Shaping a nanobody against a probable Fe(2+)-trafficking protein

The binder covers a surface of helices and adjoining loops on the probable Fe(2+)-trafficking protein of Koribacter versatilis, where hydrophobic side chains lie among polar and charged ones.

Target sequence: MAHMVKCVKLGREAEGLEEPPFDSELGQKIYNNVSAEAWRGWTEHQKMLLNEYRLQPWKKEHQEFLVQQMEAYFFGEGSEAPKEFVPPSH

Starting nanobody: QLQLVESGGGLVQAGGSLRLSCTASGSAYMMGWFRQGPGKEREFVAVIMLDIRQTYYVDSVKGRFTISRDNAKNTLYLQMNSLKSEDTAVYYCAAVSSFGDSDKFYWGKGTRVTVSS

Structure prediction before any mutation:
């Protein structure tokens, strides 16, 4: 059974996710507005961010950075995203 | 509320192996293992980001410990090989159920691992 959404990233109707990707308002917003195709694009983008910034995703500041990037990726604008995230040296 | 139940701890000789298990009552974005040794602060051991299946380890356990997950059973594993006395600690299963809610780490009660020389 296909869940169809008007995908904000693709700009067209497409097959959505089977369920919200996580339990939050953002997770529900993605479920309602983001296609499975667009989500796979984010998954690849997230891998790039983790590698380029050498993020430690269990750390609060790094999780906050990823949330800001996800919101920008799909919805184009949140509160001002940090332009100058600098990973903690060691 | 996400519930985490660990098992698999025990007493083992140096060089030996143990496998820890953690069963979660629901979905999580990221799961992992932390440990607290005698007189030390709780430290990161290993995590897996479940959406991308990417794993991270503290340097002192790389090559010896393996984190994995059975998605069908919501069960996280930590295979610990070549154990050293410095690995003695209470091991805690941890999870983040909501992406971006960094204050919502859920913790198990812990399972004790003792490595004797």
């Amino acid at each position: 059974m296909a869940h169809m959404v008007k995908c904000v990233k693709l700009g067209r109707e497409a097959e959505g996710l089977e369920e919200p990707p996580f339990d939050s308002e953002l997770g529900q917003k993605i479920y309602n507005n983001v296609s499975a195709e667009a989500w796979r694009g984010w998954t690849e983008h997230q891998k790039m961010l983790l590698n380029e910034y050498r993020l430690q995703p269990w750390k609060k500041e790094h999780q906050e950075f990823l949330v800001q990037q996800m919101e920008a990726y799909f919805f184009g604008e949140g509160s001002e995203a940090p332009k100058e995230f600098v990973p903690p040296s060691h | 509320q996400l519930q985490l139940v660990e098992s698999g701890g025990g007493l083992v000789q140096a060089g030996g192996s143990l496998r820890l298990s953690c069963t979660a009552s629901g979905s999580a974005y990221m799961m992992g293992w932390f440990r607290q040794g005698p007189g030390k602060e709780r430290e990161f051991v290993a995590v897996i980001m479940l959406d991308i299946r990417q794993t991270y380890y503290v340097d002192s356990v790389k090559g010896r410990f393996t984190i994995s997950r059975d998605n069908a059973k919501n069960t996280l594993y930590l295979q610990m090989n070549s154990l050293k006395s410095e690995d003695t600690a209470v091991y805690y299963c941890a999870a983040v159920s909501s992406f971006g809610d960094s204050d919502k780490f859920y913790w198990g009660k812990g399972t004790r691992v003792t490595v004797s020389s």

All structures and binding changes here are computed predictions, not measurements. Numbering runs sequentially along each chain rather than following an antibody scheme, and residues belong to the binder unless marked as the target's.

Initially, M30, F44, V47 and Y56 gather around target W58, F99 rests against target F22, L66, V67 and M70, and D103 forms a salt bridge with target K60. Each variant is built on the current lead, beginning with this design.

Q: Should I52Y+Q54D+Y56V be considered a downgrade from the starting design?

A: Yes, a predicted downgrade, so the start stays. In and beside CDR2, I52 originally meets target T43 and K47, Q54 grazes the same helix, and Y56 covers target P57 and W58. The variant cannot be placed reliably, so contacts cannot identify the harmful replacement.

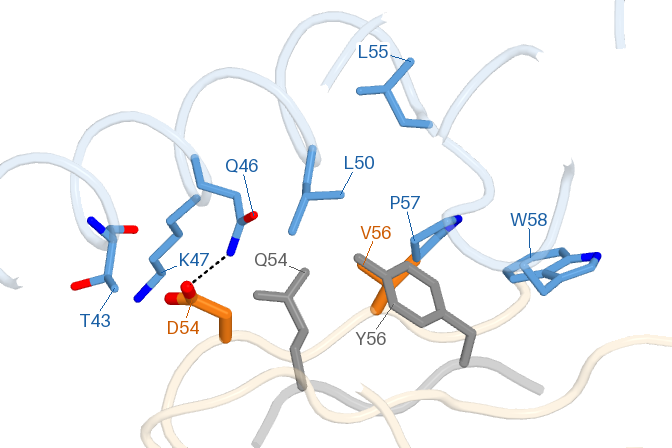
Q54D and Y56V near target K47, L50, P57 and W58, with old side chains gray, new ones orange and target residues blue. In every panel, a dashed line is a polar contact in that particular model; a bond that most other predictions lack is treated as absent in the text.

Q: I need a binder at least as good as the current lead. Does Y29W+Q54M+F99L clear that bar?

A: Yes, it is predicted to surpass it, and becomes the lead. In CDR1, W29 trades tyrosine's hydrogen bond to target Q46 for contact with target F22, Q63 and L66. M54 settles against target K47 and L50. In CDR3, L99 keeps target F22, L66 and V67 while exchanging target M70 for Q63. Broader hydrophobic burial plausibly helps, though no replacement is tested alone.

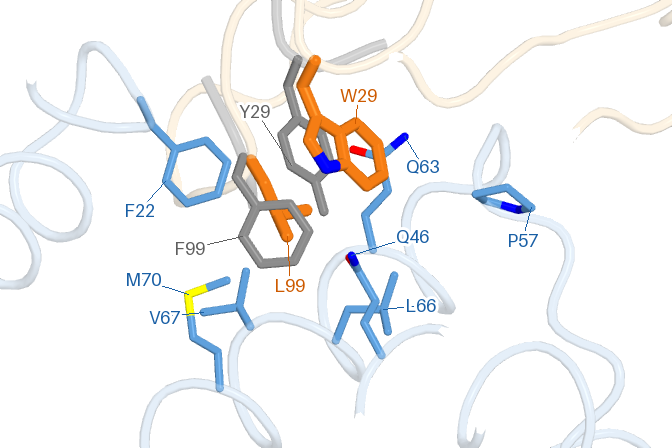
F99L and Y29W beside target F22, Q46, Q63, L66 and V67.

Q: Is V47I+M49F+L99W a better binder, a worse binder, or equivalent?

A: A far worse one in prediction, and it is dropped. In the lead, V47 touches target W58, M49 meets target L50 and P57, and L99 lies by target F22, L66 and V67. No dependable complex emerges with all three enlarged, suggesting that at least one site lacks room.

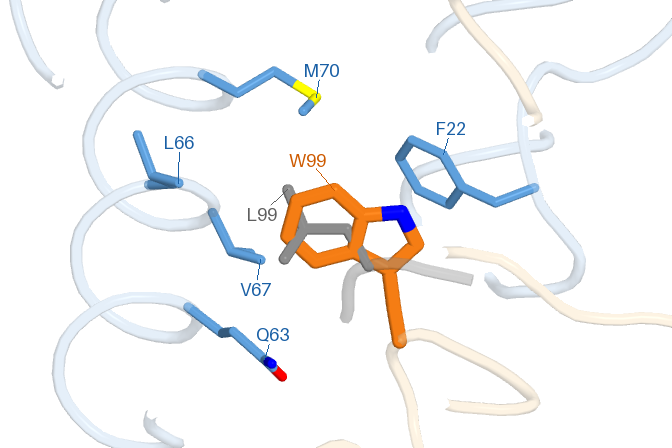
L99W beside target F22, L66, V67 and M70.

Q: In which direction does M54D+S98R+G100Y shift affinity?

A: Sharply downward, as modelled, so the lead stands. D54 forms a salt bridge with target K47 but abandons target L50. R98 adds target D23. Y100, replacing a barely engaged glycine, enters the hydrophobic patch and hydrogen-bonds to target W42 and Q46. Meanwhile, W29 loses target L66 and F34 loses target W58. The new contacts may come at the price of a displaced interface.

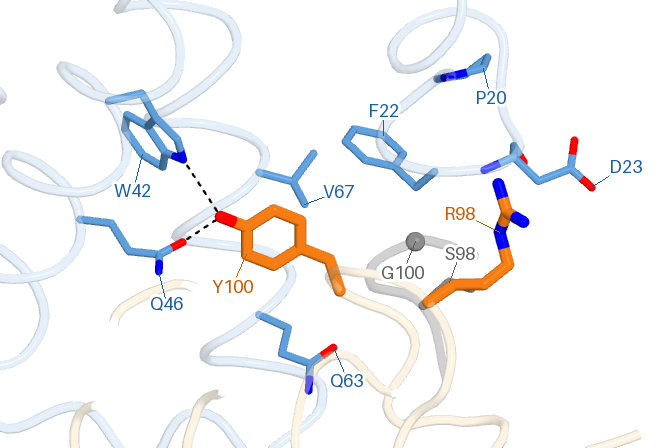
G100Y and S98R near target F22, D23, W42 and Q46, with the old binder laid onto the new pose.

Q: Does V96G+S98Y outperform the current lead?

A: No, the prediction is that it probably underperforms, and it is set aside. G96 gives up valine's faint contact with target Q63, and Y98 meets target D23 where serine met target F22. W29 again loses target L66, and F105 leaves target W58. A loosened or shifted CDR3 could outweigh the new hydrogen bond from S102 to target E64.

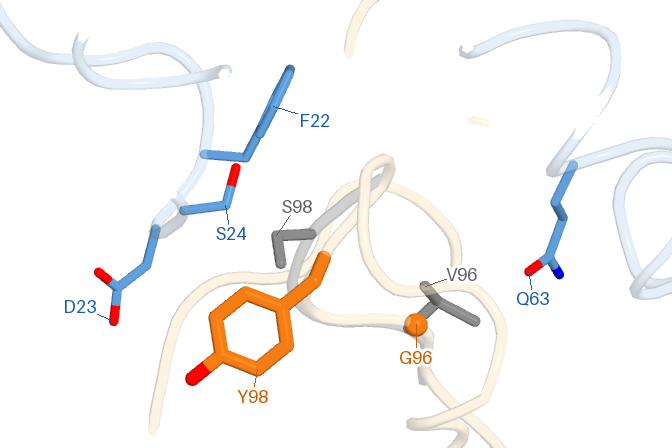
S98Y and V96G near target F22, D23 and Q63.

Q: Is I52L+S98G+D101Y neutral for binding?

A: No, it is computed to be slightly beneficial and is carried forward. L52 keeps target T43 and K47 and adds target Q46, to which W29 now hydrogen-bonds. Y101 reaches target D23 and S24, whereas aspartate had no lasting partner. G98 and L99 draw back from target F22, perhaps limiting the gain.

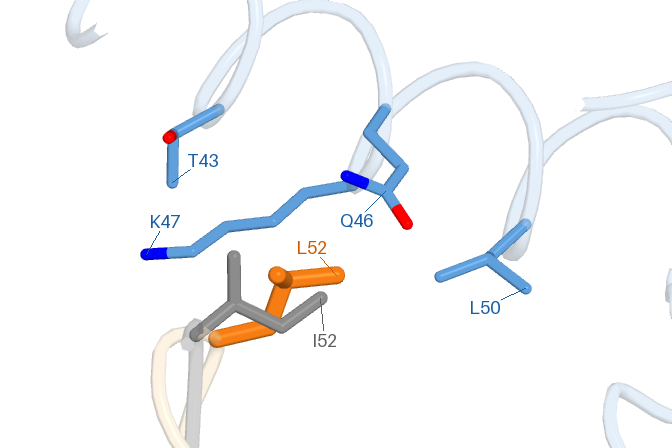
I52L against target T43, Q46 and K47.

Q: Should M30L+G100D+D103S count as a downgrade?

A: No, it is a predicted upgrade and takes the lead. L30 keeps target P57 but releases target W58. D100 hydrogen-bonds to target S24, which glycine did not reach, and the backbone of S103 bonds to target K60, which the lead's D103 only brushes. L99 regains target F22, and Y101 moves from target D23 and S24 to V67. Together these suggest a better-seated CDR3.

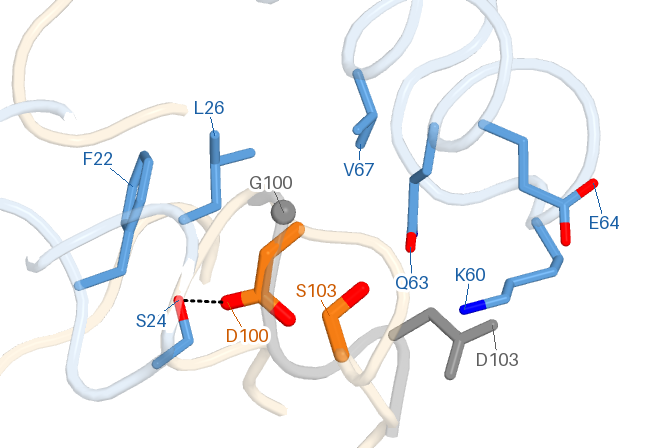
G100D and D103S near target S24, K60 and Q63.

Q: Does V96L+S102D bind at least as well as the current lead?

A: Yes, it is expected to match it, though without replacing it. The longer L96 sits more firmly against target Q63, and D102 skims target K60 where serine had no stable contact. F34 loses target W58 and D100 fits less closely against target S24, possibly cancelling those gains.

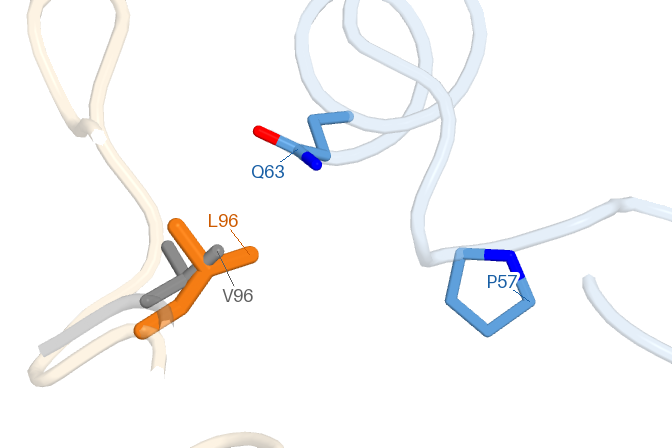
V96L near target P57 and Q63.

Q: How does M49I+S102D rate: better, worse, or equivalent?

A: Better in prediction, and both replacements are kept. I49 touches target L50 and P57, as methionine did, D102 again only skims target K60, and L99 loses target M70. These contacts do not explain the gain. The stiffer isoleucine may fit at less cost in flexibility, or aspartate may attract the lysine, but neither is isolated.

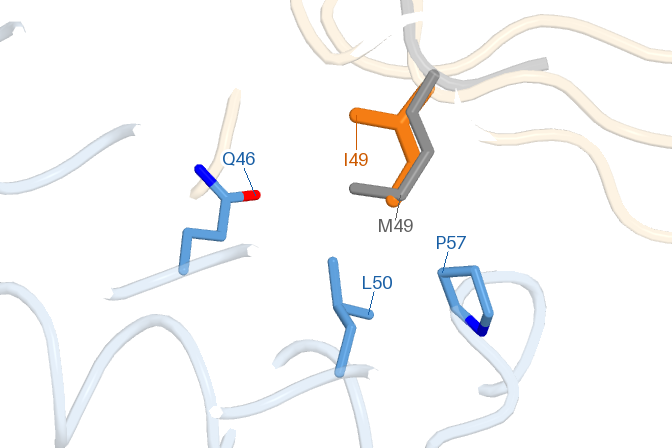
M49I against target L50 and P57.

Q: Which way does L52E+Y101N move affinity?

A: Downward, with a large predicted drop, so neither is kept. E52 hydrogen-bonds to target Q46 but puts a charge where leucine offered a nonpolar surface. The lead's Y101 lies along target V67, Q68 and E71, hydrogen-bonding to the last and, through its backbone, to target K60. The shorter N101 loses nearly all of this. L99 also leaves target F22 and L66, so lost burial is a likely cause.

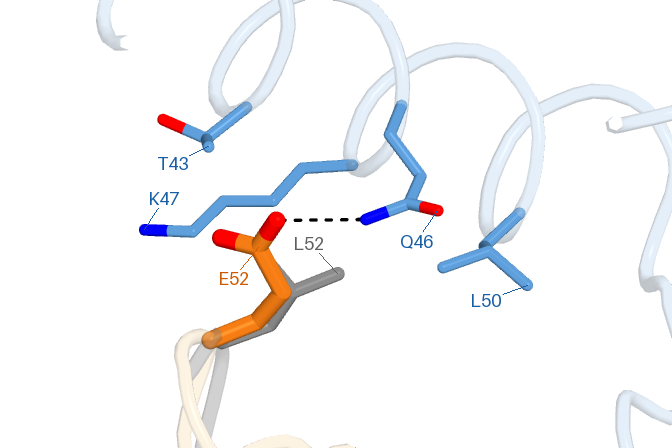
L52E beside target T43, Q46 and K47.

Q: Does W29Y+I49S+M54W outperform the current lead?

A: No, it is modelled to underperform badly and is discarded. The lead's W29 bonds to target Q46 and spans target P57, Q63 and L66, while I49 and M54 share target L50. The variant has no trustworthy bound arrangement. Serine may leave a gap, tyrosine may cover less, or W54 may crowd the helix.

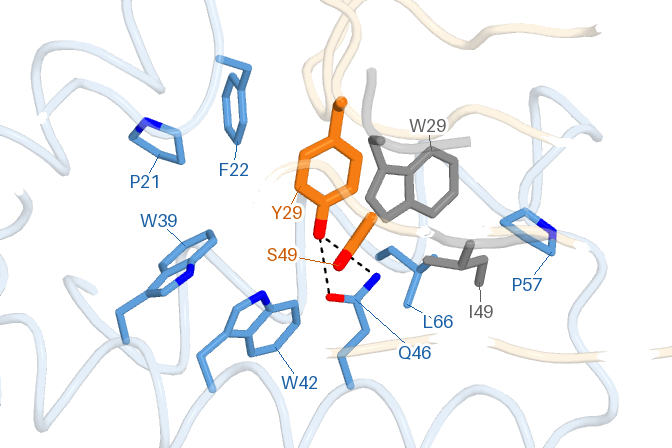
W29Y and I49S near target F22, Q46, P57 and L66.

Q: Is Y56M+D102Q a neutral change?

A: Yes, about neutral as computed, and the lead is unchanged. M56 preserves tyrosine's contacts with target P57 and W58 and adds target L50, suggesting that a ring is optional here. Q102, like aspartate, hardly engages target K60. M54 loses target K47, and D100 loses its bond to target S24.

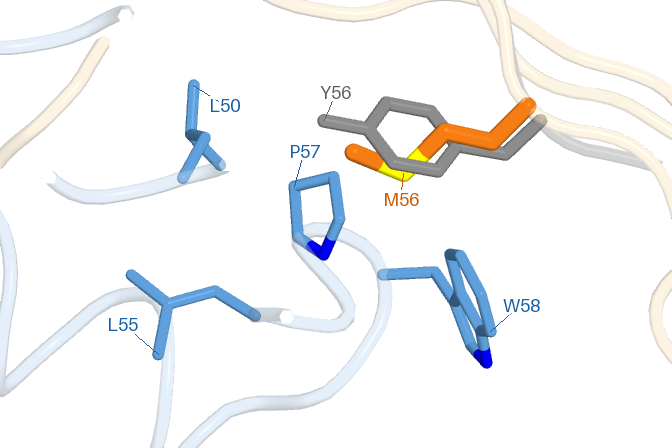
Y56M beside target L50, P57 and W58.

Q: Would Y101W+S103W+F105M be a downgrade?

A: No, it is predicted to be a lateral move, and the lead holds. W101 retains target V67 and Q68 and the hydrogen bond to target E71, so either polar aromatic seems suitable. W103 exchanges a backbone bond to target K60 for packing against target K60 and Q63. M105 covers target W58, as phenylalanine did.

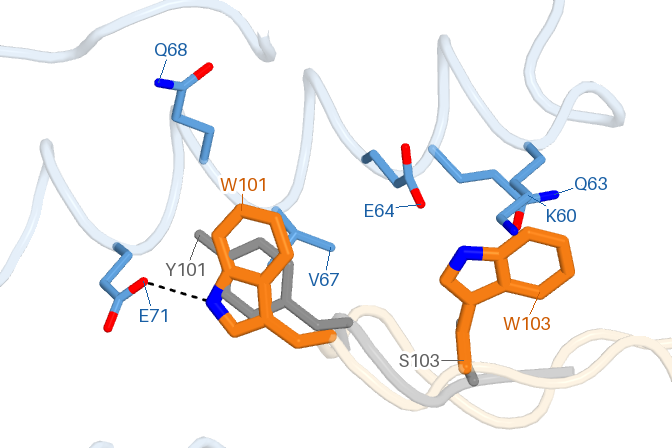
Y101W and S103W along target K60, Q63, V67, Q68 and E71.

Q: Does L52I+S103T+F105I clear the bar set by the current lead?

A: No, its predicted binding falls slightly short, and it is not adopted. I52 keeps leucine's partners, and T103 adds a hydrogen bond to target Q63. However, I105 no longer holds target W58, Y101 leaves target V67, and D100 shifts its bond from target S24 to the backbone of target L26. The lost hydrophobic contacts may explain the dip.

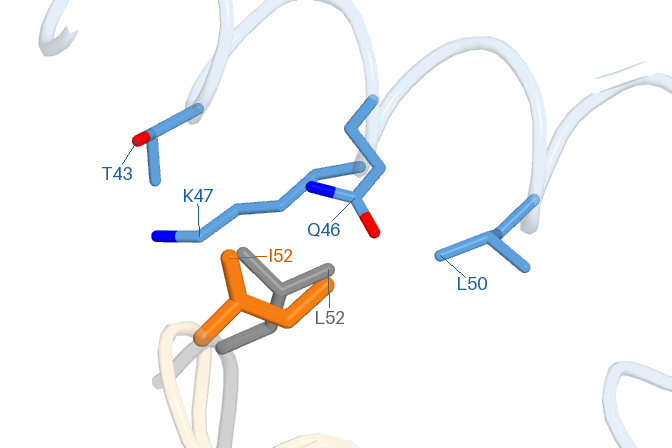
L52I against target T43, Q46 and K47.

The best design is therefore the lead established by M49I+S102D. It carries Y29W+M30L+M49I+I52L+Q54M+S98G+F99L+G100D+D101Y+S102D+D103S and is predicted to bind far better than the start, with a confidently modelled interface.

Final nanobody: QLQLVESGGGLVQAGGSLRLSCTASGSAWLMGWFRQGPGKEREFVAVIILDLRMTYYVDSVKGRFTISRDNAKNTLYLQMNSLKSEDTAVYYCAAVSGLDYDSKFYWGKGTRVTVSS

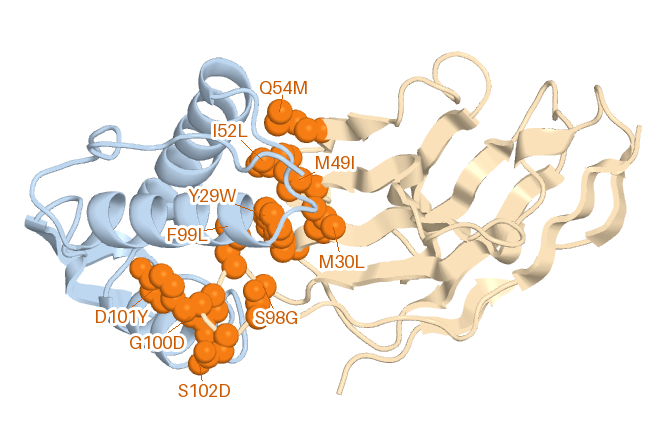
The final complex, with the target pale blue, the binder pale orange and side chains that differ from the start as orange spheres.

The predictions favor a hydrophobic centre edged by hydrogen bonds, although grouped replacements leave individual contributions uncertain. They favor tryptophan at binder position 29, spanning target Q46, P57 and L66, and medium nonpolar side chains at 49, 52 and 54, along the target helix from T43 to L50. Target P57 and W58 are covered by L30, F44, V47, Y56 and F105, with methionine apparently tolerated at the last two.

In CDR3, they favor leucine at 99 against target F22, L66 and V67, aspartate at 100 near target S24, an aromatic hydrogen-bond donor at 101 facing target E71, and contact from 103 to target K60. They disfavor variants that put acidic residues or large rings at 52 or 54, add bulk at 98, enlarge 47, 49 and 99 together, or shrink 49 or 101 to small polar side chains.